The target is a DUF2442 domain-containing protein from Alphaproteobacteria.

Target sequence: MASANISEVRITAAHDGEAELLVTLTFANGGRSLVTLDEFAARTLLASTNASTSEQLIGVSWDQVRDALIASSNRFTEHTA

Starting antibody Fv, numbered sequentially along each chain: VH: QVQLVQSGAEVKKPGSSVKVSCKASGGIFTRYFIHWVRQAPGQGLEWIGRIDPGDGVTNYNQKFKGRATITADKSTSTAYMELSSLRSEDTAVYYCARSKYQQRGLLEYWGQGTLVTVSS VL: QIQLTQSPSSLSASVGDRVTITCSASSSSELFYWYQQKPGKAPKAWIYYGDVLQSGVPSRFSGSGSGTDYTLTISSLQPEDFATYYCQQDKDNLVTFGGGTKVEIK

Every structure and change in binding described here was predicted, and none was measured.

The first step, light-chain G50S, left computed binding about the same. It added a small hydroxyl side chain to CDR-L2, but neither version could be placed reliably on the target, so there were no contacts to compare. The starting antibody remained the working design.

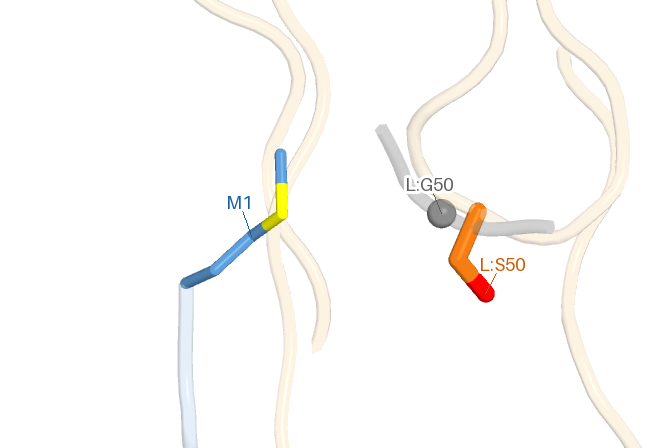
Light-chain G50S is shown with target Met1, with the old side chain in gray, the new one in orange and the target in blue. Throughout, dashed lines are the polar contacts of just the one model drawn; a bond that most other predictions lack is treated as absent in the text.

Light-chain S29M brought a predicted loss. A short polar side chain in CDR-L1 became long and hydrophobic, but with the binding mode still uncertain, the cause was unclear. Serine stayed.

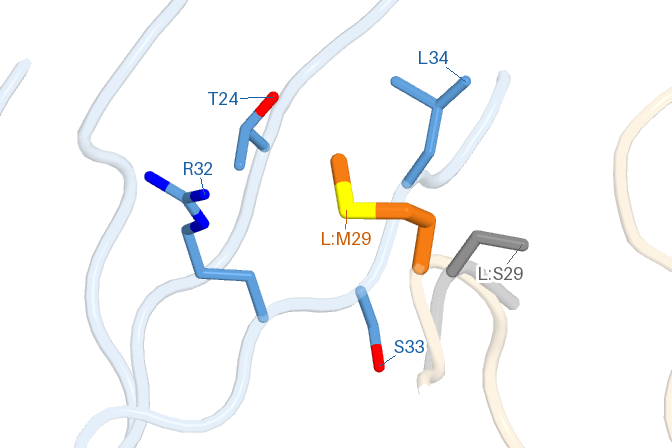
Light-chain S29M is shown with target Thr24, Arg32, Ser33 and Leu34.

With light-chain L31G, computed binding went down. Removing the leucine side chain may have loosened CDR-L1, though there were no dependable contacts to confirm this. The mutation was dropped.

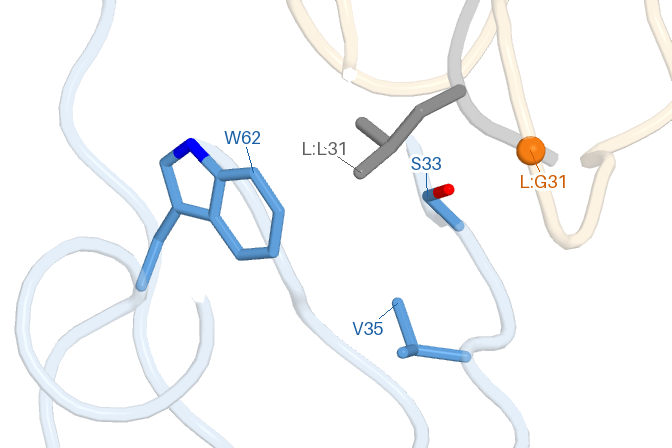
Light-chain L31G appears with target Ser33, Val35 and Trp62.

Heavy-chain Y101N and light-chain S29V, made together, were expected to reduce affinity. One traded an aromatic ring in CDR-H3 for a small amide, and the other put a branched hydrophobic group in CDR-L1. The complex remained ill-defined, so neither could be singled out, and neither was kept.

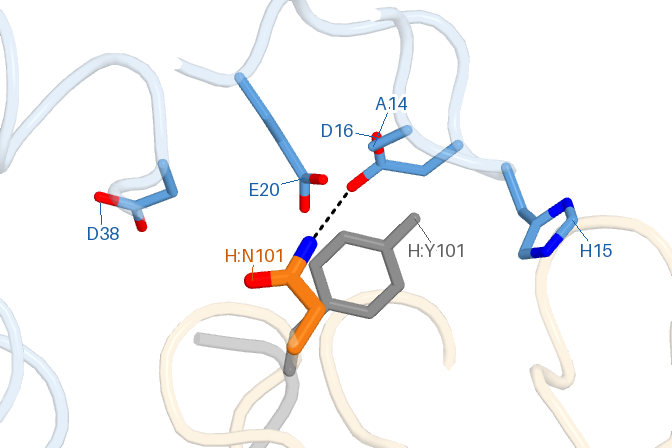
Heavy-chain Y101N is drawn with target Ala14, His15, Asp16, Glu20 and Asp38.

Heavy-chain Q103R gave a predicted gain. Where the glutamine version had no clear placement, the antibody now settled into a defined one, with this CDR-H3 arginine hydrogen-bonded to Ser73 on a target helix. Arginine's reach and hydrogen-bond donors may have helped the loop engage that helix. The mutation entered the working design.

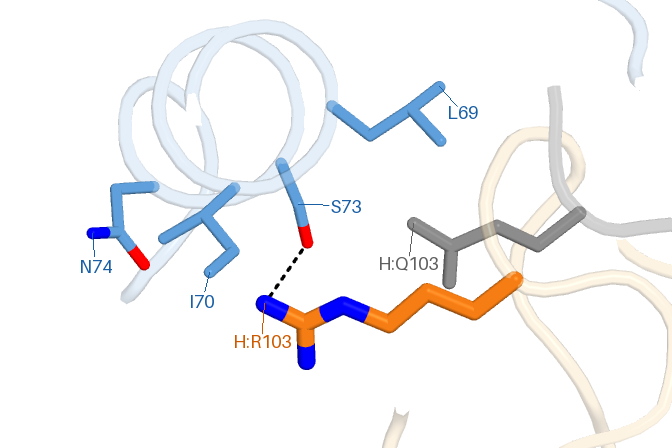
Heavy-chain Q103R is shown with target Leu69, Ile70, Ser73 and Asn74.

The next step paired heavy-chain R103Q with light-chain Q54M, and computed binding fell. The arginine that bonded to target Ser73 was gone, and the placement became uncertain again. Light-chain Gln54, in CDR-L2, had made no consistent contact, so the reversal was the likelier cause, though this step did not separate the two. Both were discarded.

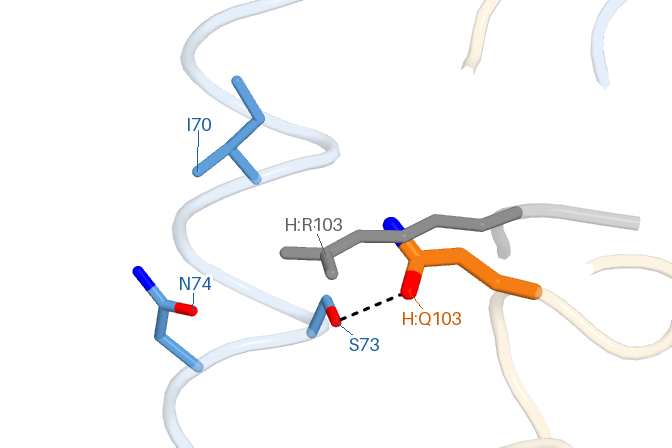
Heavy-chain R103Q appears with target Ile70, Ser73 and Asn74.

Heavy-chain D55Q produced a large predicted loss. The CDR-H2 aspartate had rested against target His15, whereas the glutamine variant had no reliable orientation. A short, negatively charged side chain may have suited the histidine or supported the loop's shape. Aspartate was retained.

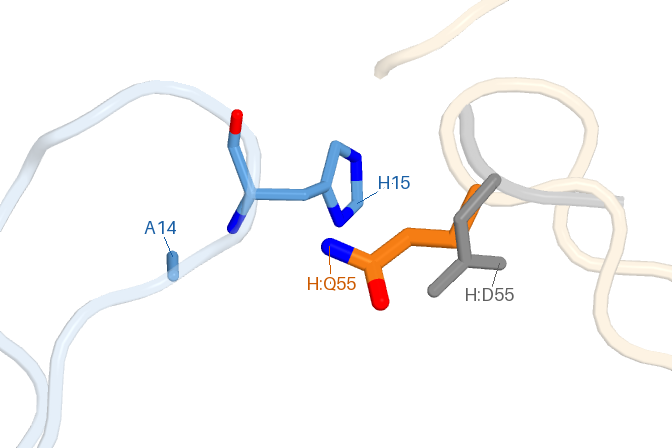
Heavy-chain D55Q is overlaid on the earlier design's pose, with target Ala14 and His15.

Combining heavy-chain K100R with light-chain E30P was expected to enhance affinity. In CDR-H3, the lysine had hydrogen-bonded to target Ser73, while arginine bonded to that residue's backbone and to target Thr77. In CDR-L1, proline gave up glutamate's hydrogen bonds to target Ser3 and Trp62 but still lay against Leu25, Phe27 and Trp62. Nearby, light-chain Ser28 gained contact with target Gly31. A rigid, nonpolar ring plausibly suited this hydrophobic patch better than a carboxylate, although either mutation could have supplied the gain. Both were carried forward.

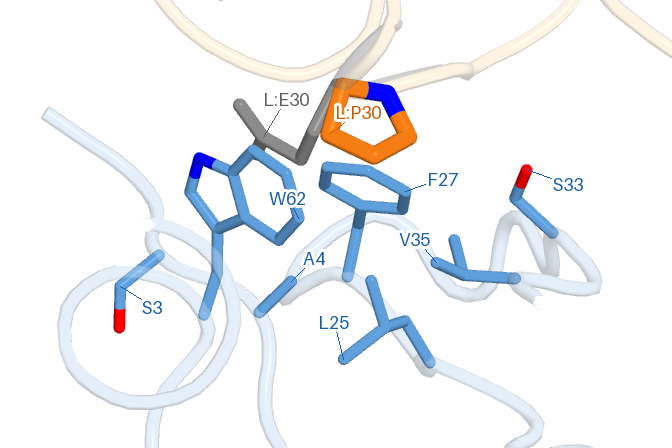
Light-chain E30P is shown with target residues including Ser3, Leu25, Phe27, Val35 and Trp62.

Heavy-chain R103L raised computed binding. Leucine stayed against target Ser73 but lost the hydrogen bonds that arginine had by then made to Ser73 and Asn74. Elsewhere, heavy-chain Tyr32 gained a hydrogen bond to the backbone of target Phe76, and heavy-chain Gln102 bonded to target Asp38 and touched Ser72. Arginine's bonds were apparently dispensable here, perhaps because neighboring residues found a better fit. Leucine joined the working design.

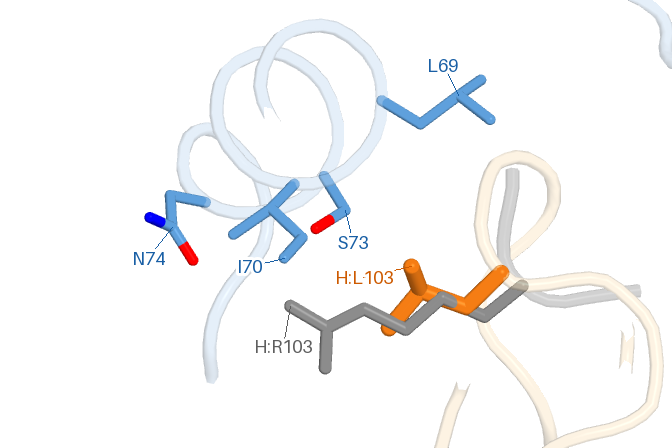
Heavy-chain R103L is drawn with target Leu69, Ile70, Ser73 and Asn74.

The heavy-chain triple mutation I28T/Q102Y/L103R brought a predicted gain. In CDR-H1, isoleucine had lacked a regular partner, whereas Thr28 hydrogen-bonded to target Glu78 through both backbone and side chain. In CDR-H3, Gln102 had bonded to target Asp38 and touched Ser72, Ser73 and Phe76. Tyrosine instead bonded to target Glu20 and lay across Glu20, Thr36, Leu37 and Asp38, a surface that seemed to suit a broad ring with a polar tip. The returning arginine restored the bonds to target Ser73 and Asn74.

Other contacts moved too. Light-chain Val52 met target Ile70, while heavy-chain Arg31 and Tyr32 let go of target Phe76 and heavy-chain Arg100 stopped packing against target Ser73. All three mutations were kept, but their joint result did not show that arginine was better than leucine at heavy-chain position 103.

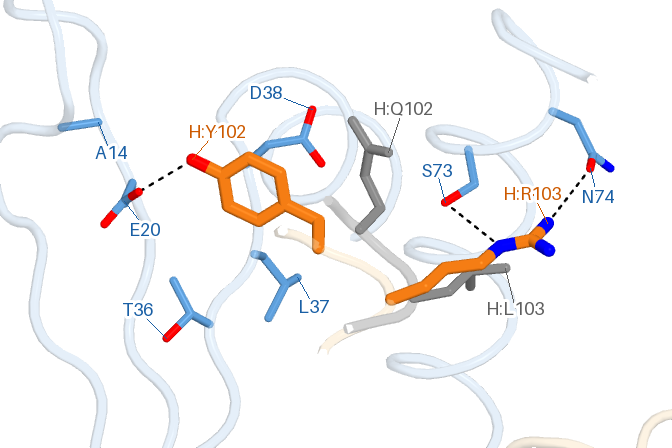
Heavy-chain Q102Y/L103R appears with target residues including Glu20, Thr36, Leu37, Asp38, Ser73 and Asn74.

Heavy-chain G54S made little difference to computed binding. Glycine and serine alike only grazed target His15 from CDR-H2, so the added hydroxyl seemed to find nothing useful to do. The working design kept glycine.

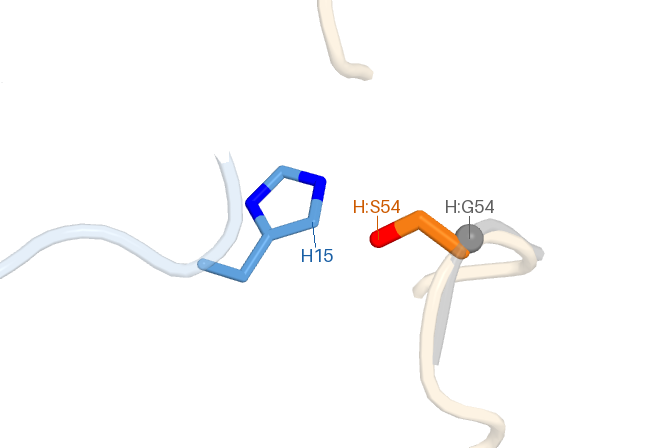
Heavy-chain G54S is shown with target His15.

Light-chain S28Q/S29I was expected to reduce affinity sharply. Ser28 had sat against target Phe27 and Gly31 and hydrogen-bonded to Asn29, while light-chain Ser29 had only brushed target Phe27 and Ser33. With both enlarged, the antibody could no longer be placed with confidence. Crowding around CDR-L1 was a plausible cause, but the share of each mutation was unknown. Both serines stayed.

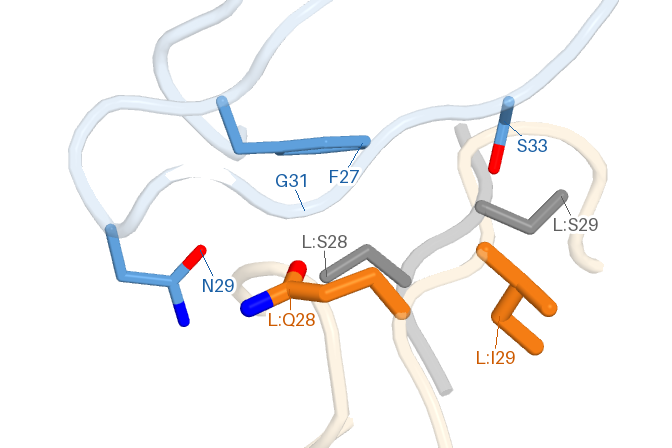
Light-chain S28Q/S29I is drawn with target Phe27, Asn29, Gly31 and Ser33.

After light-chain Y49V, computed binding went down steeply. The CDR-L2 tyrosine had stretched along a target helix, touching Trp62, Arg66, Leu69 and Ile70, of which valine reached only Trp62 and Arg66. The heavy chain suffered as well: Val2 lost target Glu78, Tyr102 lost target Leu37, and Arg100 lost its bond to the backbone of target Ser73. This suggested that the ring helped seat the whole antibody, and it remained in the working design.

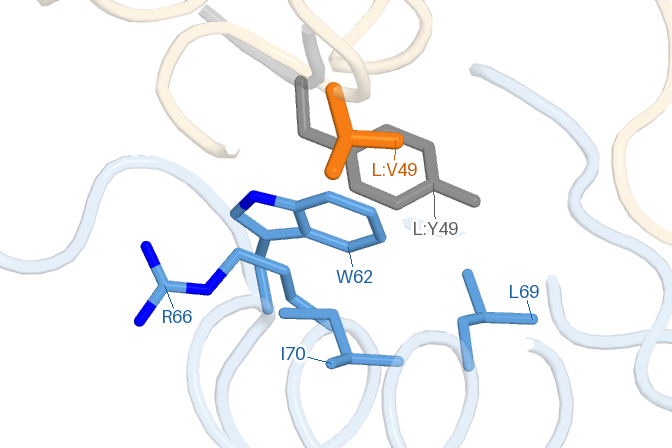
Light-chain Y49V is shown with target Trp62, Arg66, Leu69 and Ile70.

At the same position, light-chain Y49D gave a large predicted loss. The tyrosine's packing along the helix gave way to an uncertain binding mode. Aspartate might have looked like a partner for target Arg66, but like valine it was probably too small to cover this surface, and it offered a charge to largely hydrophobic neighbors. It was set aside.

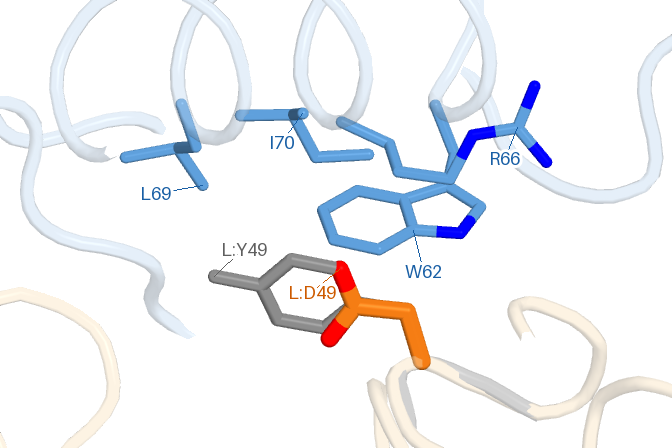
Light-chain Y49D is overlaid on the earlier design's pose, with target Trp62, Arg66, Leu69 and Ile70.

Light-chain P30E was expected to reduce affinity greatly. Proline had nestled against target Leu25, Phe27, Val35 and Trp62, but with glutamate the antibody shifted and this residue merely skimmed target Leu34 and Thr36. Heavy-chain Tyr102 left target Glu20 for Phe76, and heavy-chain Val2 lost target Glu78. A new salt bridge from heavy-chain Arg104 to target Glu20 and a backbone hydrogen bond between light-chain Ser29 and target Leu34 did not compensate. Glutamate had occupied the hydrophobic patch in an earlier design, but this isolated reversal supported a preference for proline, which stayed.

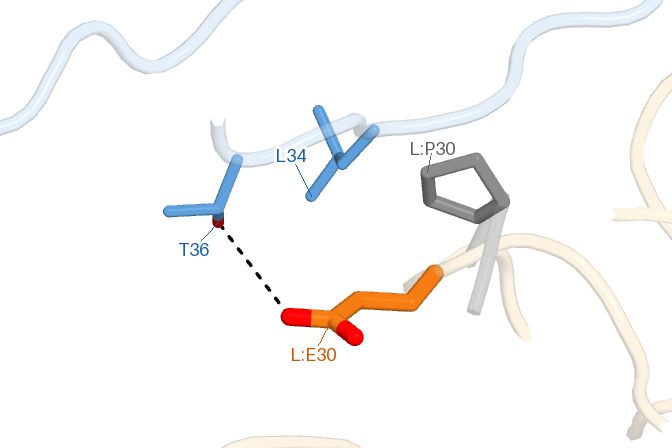
Light-chain P30E is shown with the old binder overlaid on the new pose, alongside target Leu34 and Thr36.

With light-chain S28Y, computed binding dropped a long way. Tyrosine preserved serine's contacts with target Phe27 and Gly31 and its hydrogen bond to Asn29, and even added packing on Asn29, so the local contacts did not explain the result. Farther off, heavy-chain Val2 lost target Glu78 and light-chain Tyr48 lost target Ile70, hinting that the extra bulk disturbed the wider fit. Serine was kept.

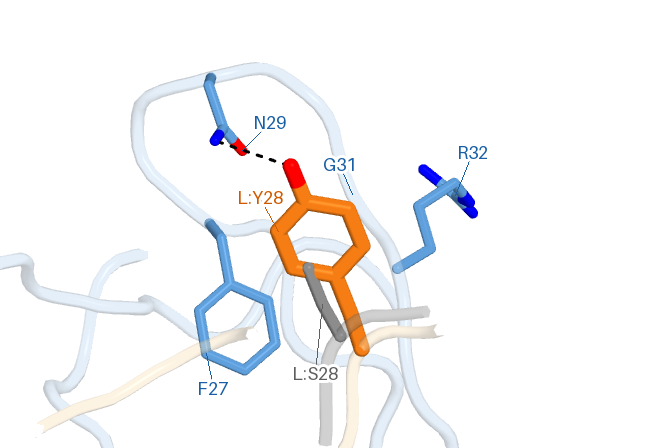
Light-chain S28Y appears with target Phe27, Asn29, Gly31 and Arg32.

Light-chain P30W/L31F led to a large predicted loss. Proline had fitted against target Leu25, Phe27, Val35 and Trp62, and leucine had made only glancing contact with Trp62. The doubly aromatic variant had no dependable placement. Even a hydrophobic patch has limited room, and the rings may have overfilled it or reshaped the loop, though their effects were not separated. Neither was adopted.

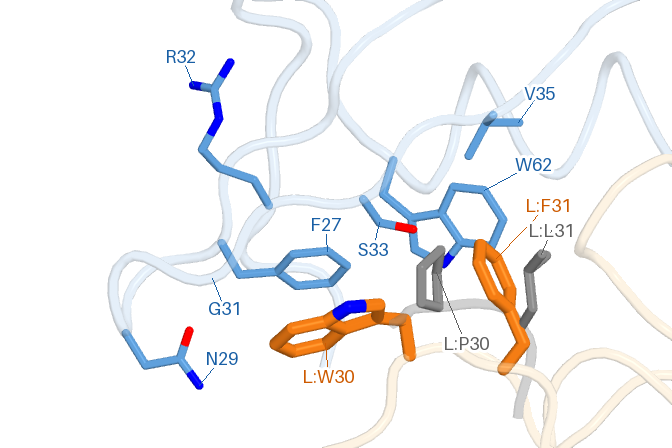
Light-chain P30W/L31F is drawn with target residues including Phe27, Ser33, Val35 and Trp62.

Heavy-chain Y102Q lowered computed binding. Glutamine hydrogen-bonded to target Asp38 and touched Asp38 and Ser73, but gave up tyrosine's bond to Glu20 and its packing on Glu20, Thr36 and Leu37. Heavy-chain Tyr101 picked up a bond to target Glu20 without rescuing the result, which suggested that the ring's coverage mattered beyond its hydrogen bond. Tyrosine stayed.

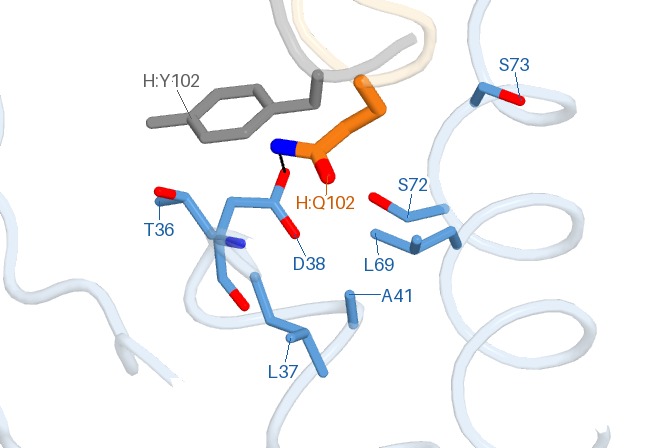
Heavy-chain Y102Q is shown with target residues including Thr36, Leu37, Asp38 and Ser73.

The best design overall carried heavy-chain I28T/K100R/Q102Y/Q103R and light-chain E30P. It had a confidently modelled interface and a large predicted gain over the starting antibody.

Final sequence: VH: QVQLVQSGAEVKKPGSSVKVSCKASGGTFTRYFIHWVRQAPGQGLEWIGRIDPGDGVTNYNQKFKGRATITADKSTSTAYMELSSLRSEDTAVYYCARSRYYRRGLLEYWGQGTLVTVSS VL: QIQLTQSPSSLSASVGDRVTITCSASSSSPLFYWYQQKPGKAPKAWIYYGDVLQSGVPSRFSGSGSGTDYTLTISSLQPEDFATYYCQQDKDNLVTFGGGTKVEIK

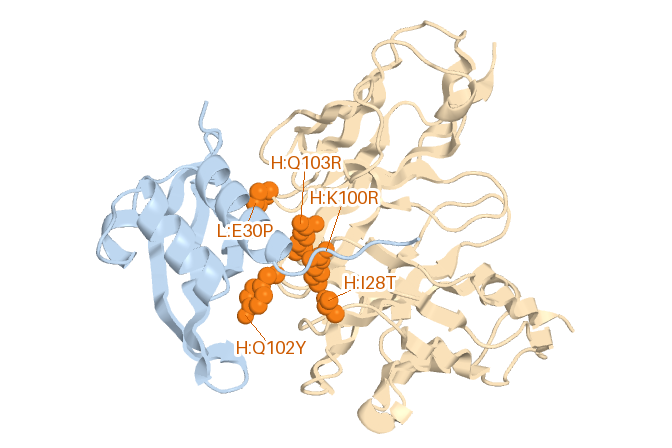
The whole final complex is shown with the target in pale blue, the binder in pale orange and the side chains that differ from the start as orange spheres.

Taken together, the predictions favored a light chain that fitted closely against the target's hydrophobic surface. That meant a compact proline at position 30 against target Leu25, Phe27, Val35 and Trp62, a small serine at 28 beside target Asn29, and a tyrosine at 49 along the target helix from Trp62 to Ile70. Light-chain Tyr48 and Val52 also touched target Ile70, and light-chain Asp51 formed a salt bridge with target Arg66, though those positions were never varied.

On the heavy chain, the predictions favored side chains that combined reach with hydrogen bonding. Tyrosine at 102, spanning target Glu20 and Thr36 to Asp38, was supported by its own reversal. Position 103, facing target Ser73, did better with arginine than glutamine, and better still with leucine in the one direct comparison. Heavy-chain Arg100 bonded to the backbone of target Ser73 and Phe76, and heavy-chain Thr28 joined Arg98 in holding target Glu78, although the mutations at 100 and 28 were tested only in combination.

The predictions argued against bulky replacements across light-chain positions 28 to 31, glutamate at light-chain 30, short side chains at light-chain 49, and glutamine at heavy-chain 55 or 102. They favored matching each side chain to the room available, with broad rings along the target's helix and strands and compact residues where CDR-L1 came close.